The binder covers a largely hydrophobic surface on the PAS domain S-box protein from Flavobacteriaceae bacterium HL-DH10, formed by a helix near the start of the target sequence and the face of the adjoining β-strands.

Target sequence: MFQQDQEIFNILLETVSEGVIIADSHQRIMETNTSAETIFGYTKKEFLNKKLNYLTPSNYHTSHSLYLKKLIQIGKRRKLGKALDIFALKKNGTIFPIEVELNPFTIHNKTYVMVVFKDVSEKKRLKKT

Starting design, an 81-residue minibinder with four helices: MEEKIRELAKILSKQPRKVRPILLEFLFRVKISLREGYTLEEIKEEIKKNQEEYFKQVPKDREKIKKFIKNFFEVLEELLQ

Modelled complex:
């Protein structure tokens, strides 16, 4: 298999300013871009050892897992964080607001969820001024 | 070759927020399919079937998605020669 084809995907994934995380149906993180790594404070290696629940405050873990299961079953894209505040958890323990789009999809009978997200801390700060 | 890849990156970065995740899903689908040993022809056929689903999600941007997919496969074919 050519290494050049993997390099093109990495290059294109890094041009997106939003954070990108792709996880399997068990929430295991398979892909991240540099924006996601910077936002959360994890390296790619640290991300790949984690599940999506690790990125949410612990009191939301059960509801997040149930929501992701339903999302995968329904198979529809969902946007969260605009009408109702949604929060994420950085490596350093900081809880911050996010706008997130969850995109479930199936490739060769395996289900994945692509998480595209934006840290909206700055947006909320500017609204207060 | 690098110029063509940069042009794809420009197109991807300029897409509306609602289109960008669809293009990323397409890219990941191709990446995983190559990793699993599917041929480029098998991947193209699968994308043909799936692109109507992309169009339903963002009907105003159908031509942008078509153009990106076409240009990406042109680059990928050149890399795999």
């Amino acid at each position: 298999m050519f290494q050049q084809d993997q390099e093109i995907f990495n290059i294109l994934l890094e041009t997106v300013s939003e954070g990108v995380i792709i996880a399997d149906s068990h929430q295991r993180i398979m892909e991240t871009n540099t924006s996601a790594e910077t936002i959360f404070g994890y390296t790619k290696k640290e991300f790949l050892n984690k599940k999506l629940n690790y990125l949410t405050p612990s009191n939301y873990h059960t509801s997040h897992s149930l929501y992701l299961k339903k999302l995968i079953q329904i198979g529809k894209r969902r946007k969260l964080g605009k009408a109702l505040d949604i929060f994420a958890l950085k490596k350093n323990g900081t809880i911050f607001p996010i706008e997130v789009e969850l995109n479930p999809f199936t490739i060769h009978n395996k289900t994945y969820v692509m998480v595209v997200f934006k840290d909206v801390s700055e947006k909320k700060r500017l609204k207060k001024t | 070759m690098e110029e063509k890849i940069r042009e794809l990156a420009k197109i991807l970065s300029k897409q509306p927020r609602k289109v960008r995740p669809i293009l990323l899903e397409f890219l990941f689908r191709v990446k995983i399919s190559l990793r699993e040993g599917y041929t480029l022809e098998e991947i193209k056929e699968e994308i043909k079937k799936n692109q109507e689903e992309y169009f339903k999600q963002v009907p105003k941007d159908r031509e942008k998605i078509k153009k990106f997919i076409k240009n990406f496969f042109e680059v990928l074919e050149e890399l795999l020669q």

Binder helix 2 lies across both parts of this surface, reaching target I22, F105, I107 and M114 on the strands. Helices 1 and 4 meet the target helix around I8, F9 and L12. All structures and binding effects are computed with a model, and none is measured. Each trial makes replacements in the parent sequence, the best design up to that point.

Trial 1 tests R17Y+Y38N, and predicted affinity is essentially unchanged. Binder R17 in helix 2 sits near the like charges of target K82 and K118, whereas tyrosine rests against target K79 and E101. In a binder loop, N38 gives up most of the contact with target H108. The effects may cancel, or both may be small.

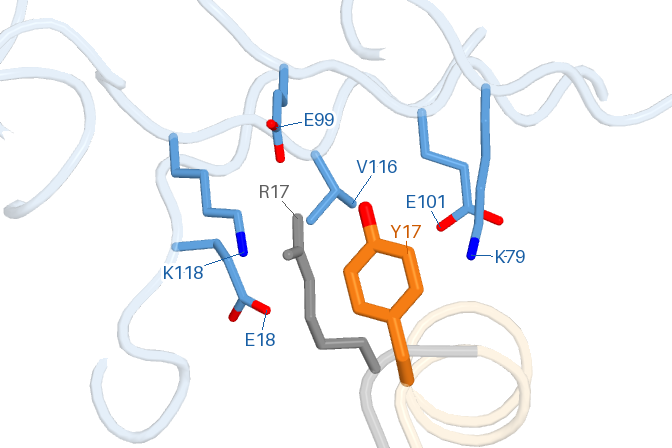
R17Y near target K79, E101 and K118, with the old side chain gray, the new one orange and target residues blue. In every panel, a dashed line is a polar contact in that particular model; the text follows the consensus of the predictions, so the two can differ.

In trial 2, L8F+L34F+E36Q leaves predicted affinity about level. Binder F8 in helix 1 reaches target L12, which leucine only grazes. In helix 2, F34 keeps target D5 and exchanges target F9 for F2, while Q36 loses the hydrogen bond to target H108. Contacts shift with no apparent net benefit.

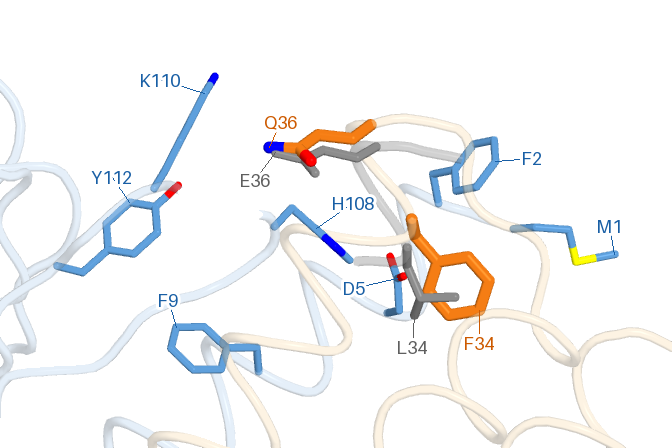
L34F+E36Q with target F2, D5, F9 and H108.

With L8R+G37I in trial 3, predicted affinity falls. Binder R8 only brushes target L12, as leucine does, and loop position 37 has no lasting target contact in either form. The direct contacts do not explain the result, although replacing a loop glycine could strain the binder's backbone.

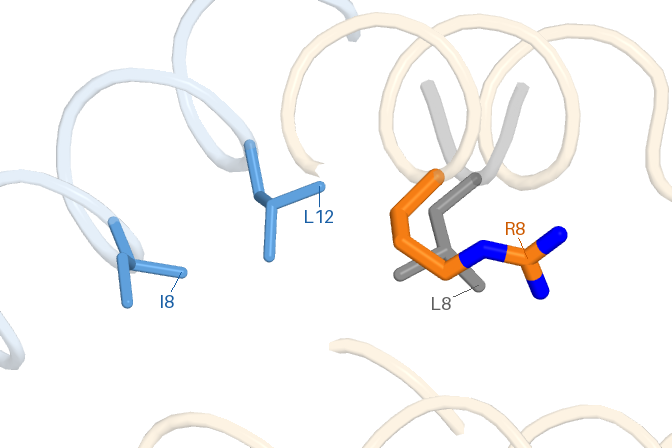
L8R beside target I8 and L12.

Trial 4 introduces I22G+E25R+F28W, and predicted affinity falls. All three lie in helix 2. Binder R25 hydrogen-bonds to target N103 but brings positive charge near target R77. W28 reaches target L13, V20 and M114 while losing phenylalanine's contacts with target F105, I107 and Y112. Repulsion, excess bulk and a helix-weakening glycine are all plausible causes.

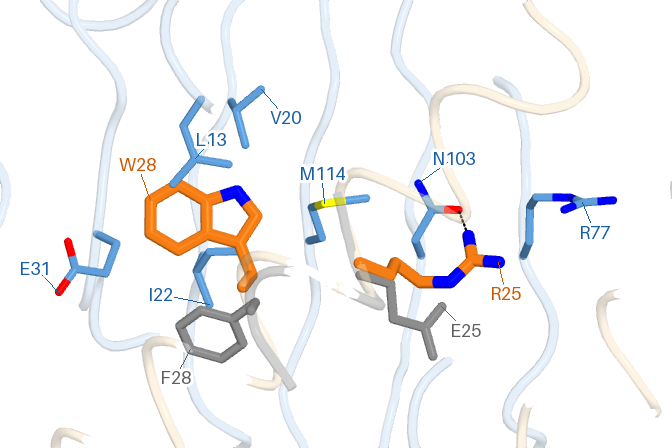
F28W+E25R among target L13, I22, R77, N103 and M114.

Trial 5, L8F+L12D, makes little difference to predicted affinity. In helix 1, aspartate gives up the leucine's packing against target L12, while the new F8 engages that same residue. The ring may compensate for the lost hydrophobic contact.

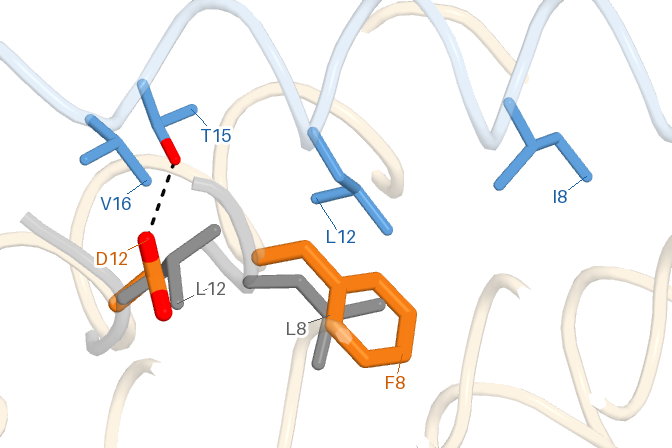
L12D+L8F facing target I8, L12, T15 and V16.

For L8A+L12I+K31L in trial 6, predicted affinity falls. Binder L31 in helix 2 contacts target I8 and F9 but cannot form lysine's salt bridge to target E31. Neither A8 nor I12 of the binder touches target L12, so lost packing may add to the cost of the missing charge pair.

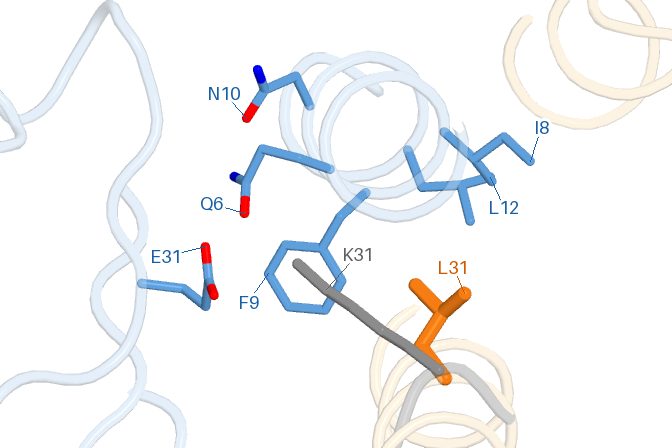
K31L with target I8, F9 and E31.

Trial 7 applies E2K+L27A+F28V to the starting design, and predicted affinity rises. Binder K2 in helix 1 gains contact with target E7, whose negative charge suits lysine better than glutamate. In helix 2, A27 largely withdraws from target F9 and L12, and V28 keeps only target I22 from phenylalanine's broad patch. Smaller side chains may let the helix settle differently, since binder L24 now meets target L13 and binder E25 pairs with target R77. This design becomes the parent sequence, with no single replacement isolated as the cause.

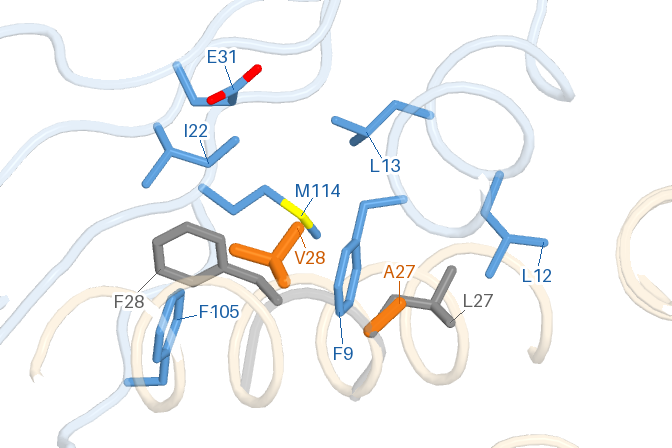
F28V+L27A opposite target F9, L12, I22 and F105.

In trial 8, A9V+K31R, predicted affinity falls. Binder V9 in helix 1 skims the target helix much as alanine does. R31 keeps both target F9 and the salt bridge to target E31, and adds a hydrogen bond to target N10. However, binder K2 loses target E7 and binder L24 loses target L13, suggesting that the larger side chains disturb the fit.

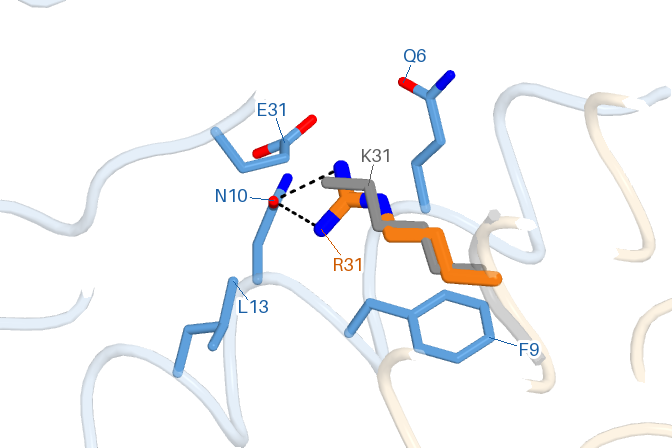
K31R near target F9, N10 and E31.

Trial 9 makes L24Q+F68M, and predicted affinity falls sharply. Binder L24 in helix 2 sits among target L13, V16 and M114. Glutamine loses the methionine contact and places a polar amide in this hydrophobic patch, which is probably costly. In helix 4, M68 also forfeits phenylalanine's contact with target L12.

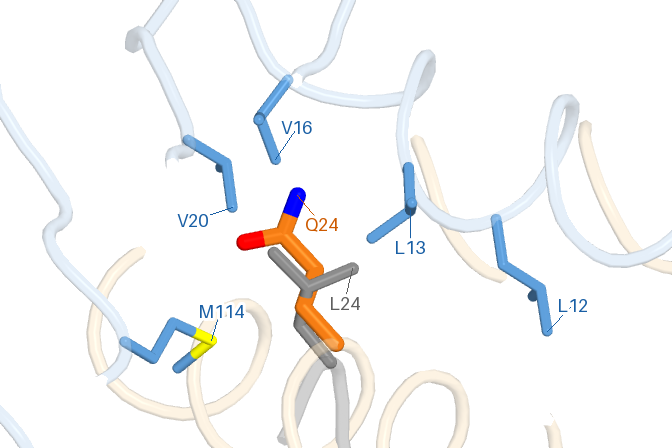
L24Q among target L13, V16 and M114.

With A9F+A27S+Y38M, trial 10 shows a large fall in predicted affinity. Binder F9 gains packing against target I11 and T15, but binder K2 and I5 lose target E7 and I8, respectively, as though the ring displaces helix 1. S27 puts a hydroxyl near the nonpolar target F9 and L12, another possible penalty. M38 retains contact with target H108.

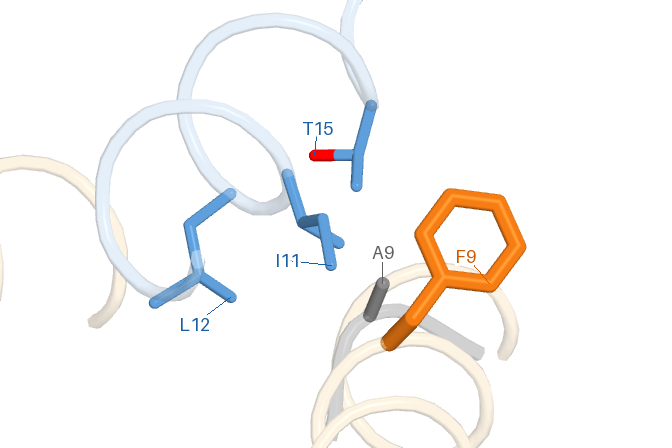
A9F beside target I11, L12 and T15.

Trial 11 combines R35A+L79H+L80T, and predicted affinity falls. Binder A35 in helix 2 loses arginine's marginal reach to target M30 and E31. At the end of helix 4, H79 keeps target I8 but loses target Q4, and T80 retains little contact with target D5. Several modest losses may add up.

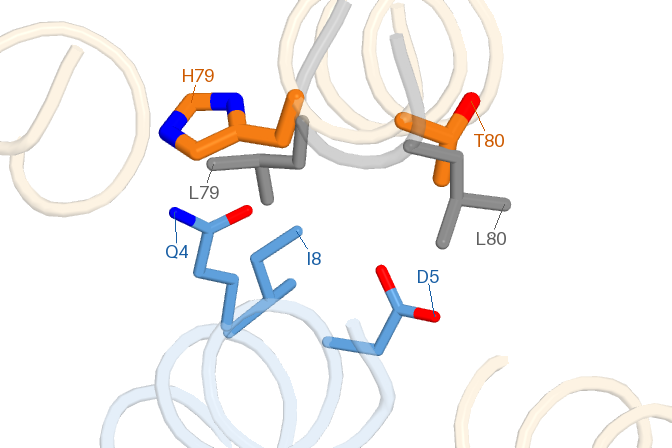
L79H+L80T with target Q4, D5 and I8.

In trial 12, P21V+Y38F, predicted affinity rises. Binder V21 only lightly touches the target, now including N103 and V116, and F38 lies against target H108 as tyrosine does. Binder R17 gains salt bridges to target E18 and E101, though it also approaches the like charge of target K79. Removing proline may let the early part of helix 2 adjust. Both replacements enter the parent sequence.

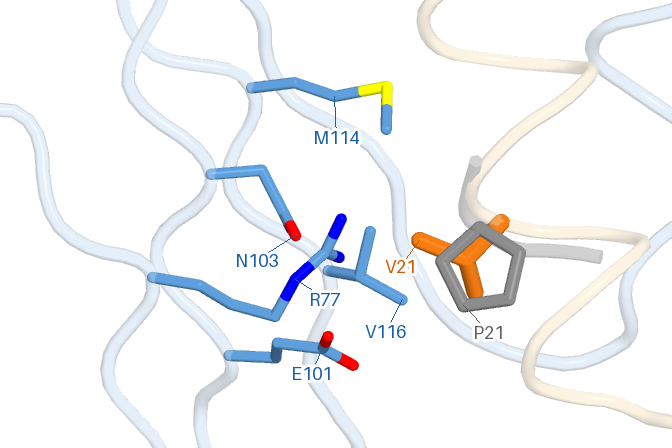
P21V near target E101, N103, M114 and V116.

Trial 13 tests R20W+L24F+V75L, for which predicted affinity falls. Binder W20 in helix 2 adds packing against target V16, V20 and V116, and F24 keeps all of leucine's partners. In helix 4, L75 loosens from target I8, while binder K2 and L12 lose target E7 and T15. The added aromatic bulk may shift the binder at the expense of contacts elsewhere.

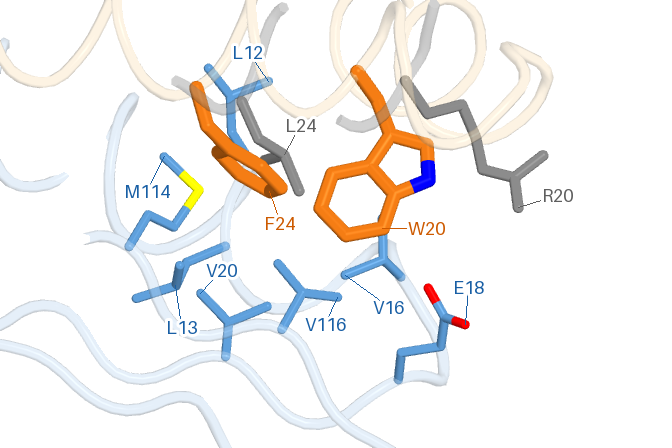
L24F+R20W among target L13, V16, V20, M114 and V116.

When trial 14 introduces L34I+F38M+F72D, predicted affinity falls steeply. Binder F72 in helix 4 covers target I8, F9 and L12, and aspartate engages none of them. Trading this ring for a charge is probably the main cost, although I34 also loses target M1 and F9. M38 still meets target H108.

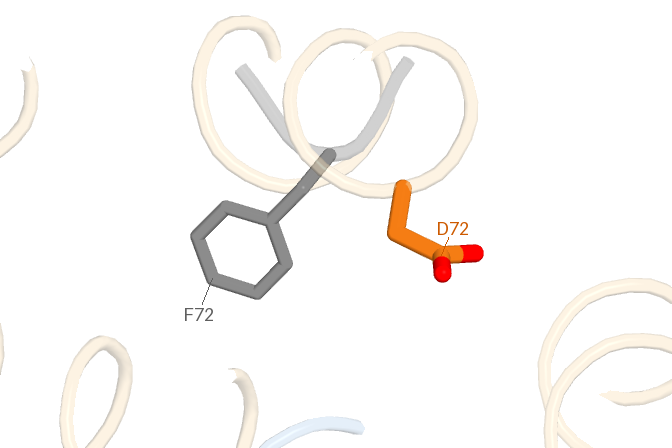
F72D, with the old binder laid onto the new pose and no target residue close enough to draw.

Trial 15, E25D+R29A+S33R, brings a large fall in predicted affinity. Along helix 2, the shorter D25 pairs with target R78 in place of R77 and loses target F105. A29 removes arginine's hydrogen bond to the backbone of target T106 and most of its packing against target F105 and I107. Closer contact between binder R33 and target I107 apparently cannot replace this hold on the strand.

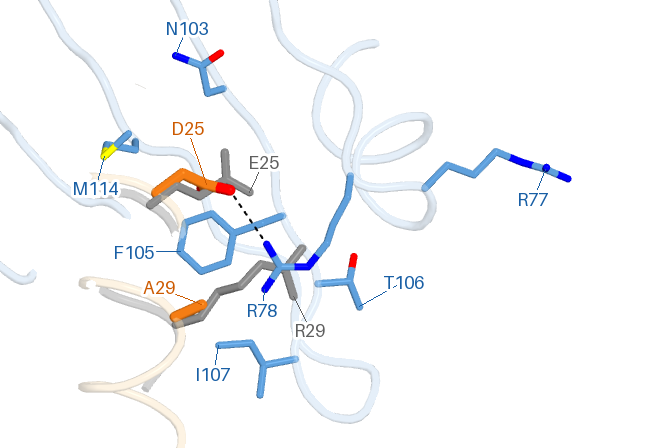
E25D+R29A with target R77, R78, F105, T106 and I107.

For I5M+A27I+L80R in trial 16, predicted affinity rises. Binder M5 in helix 1 keeps target I8 and I11 and extends to target E7. I27 restores hydrophobic packing against target F9 and L12, so the gain in trial 7 need not reflect a preference for alanine. R80 forms a salt bridge with target D5 and lies against target F2. Each may contribute, and all three join the parent sequence.

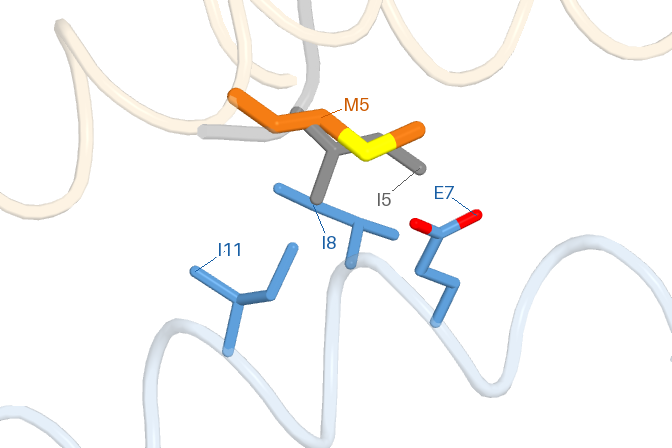
I5M beside target E7, I8 and I11.

Trial 17 makes L34M+N50E+V75W, and predicted affinity falls. Binder M34 keeps target F9 and gains target D5, but loses packing and a backbone hydrogen bond with target M1. In helix 3, E50 loses asparagine's hydrogen bond to target K76 despite its complementary charge. W75 no longer contacts target I8, perhaps because it is too large for the site.

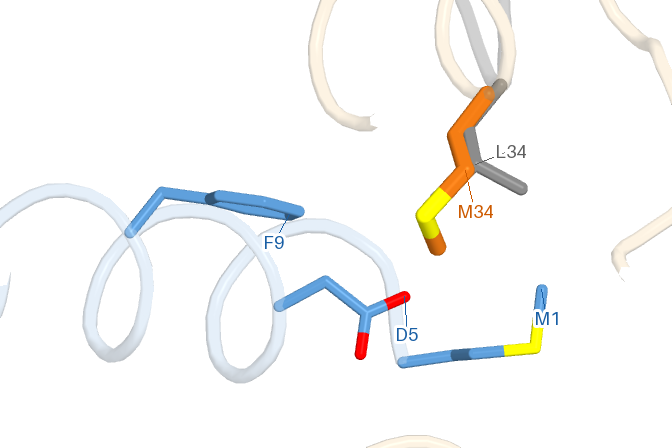
L34M with target M1, D5 and F9.

In trial 18, A9Y+Q57D+L79R, predicted affinity falls markedly. Binder Q57 in helix 3 hydrogen-bonds to the backbone of target R78 and L80 and rests against target K79 and L80, and the shorter aspartate loses all of this. Binder Y9 keeps target T15. R79 gains a salt bridge to target E7, but binder K2 loses its own to that residue. The lost loop contacts and crowding at binder position 9 are both likely factors.

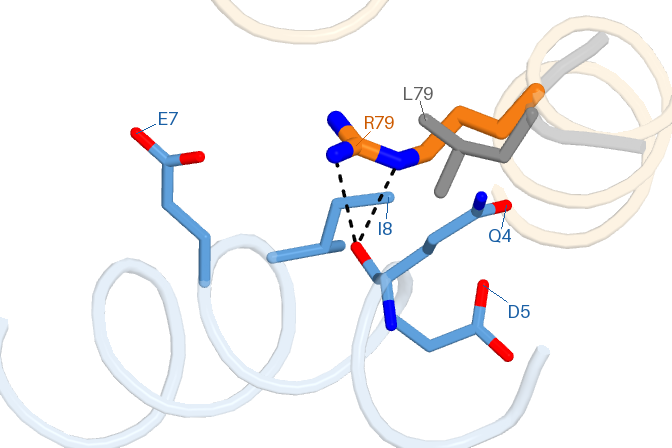
L79R near target Q4, E7 and I8.

The best design is the parent sequence from trial 16. It differs from the start by E2K+I5M+P21V+L27I+F28V+Y38F+L80R and has much higher predicted affinity, with a confidently modelled interface.

Final sequence: MKEKMRELAKILSKQPRKVRVILLEFIVRVKISLREGFTLEEIKEEIKKNQEEYFKQVPKDREKIKKFIKNFFEVLEELRQ

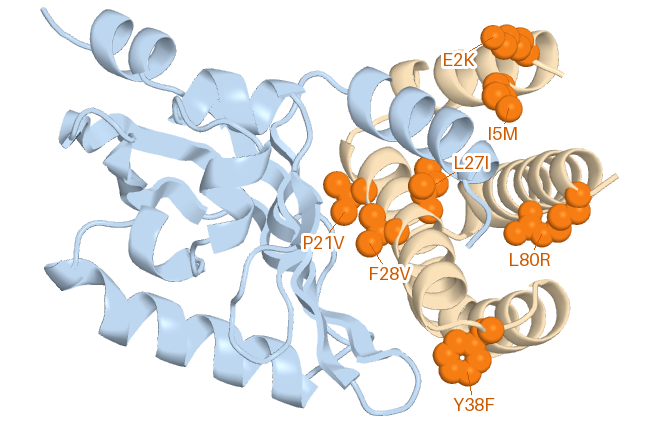
The final complex, with the target pale blue, the binder pale orange and side chains that differ from the start as orange spheres.

The predictions favor a binder that covers the target helix and strands with hydrophobic side chains of well-matched size, although every trial combines replacements and individual preferences remain inferences. Binder M5, I27, L34, F72 and V75 together enclose target I8, F9, I11 and L12. Leucine suits binder position 24 against target V16 and M114, and a compact valine suffices at 28 against target I22 and F105. Binder V21 and an aromatic F38 beside target H108 are favored as a pair.

Around this core, the predictions favor complementary charges: binder K2 with target E7, R80 with target D5, K31 with target E31, and E25 with target R77 or R78. Long hydrogen-bonding side chains, binder R29 and Q57, reach the target backbone. The changes to avoid in the binder, judging by the combinations in which predicted affinity falls, are polar residues at 24, 27 or 72, anything larger than alanine at 9, added bulk at 24, 28 or 75, loss of lysine at 31, and shorter side chains at 25, 29 or 57.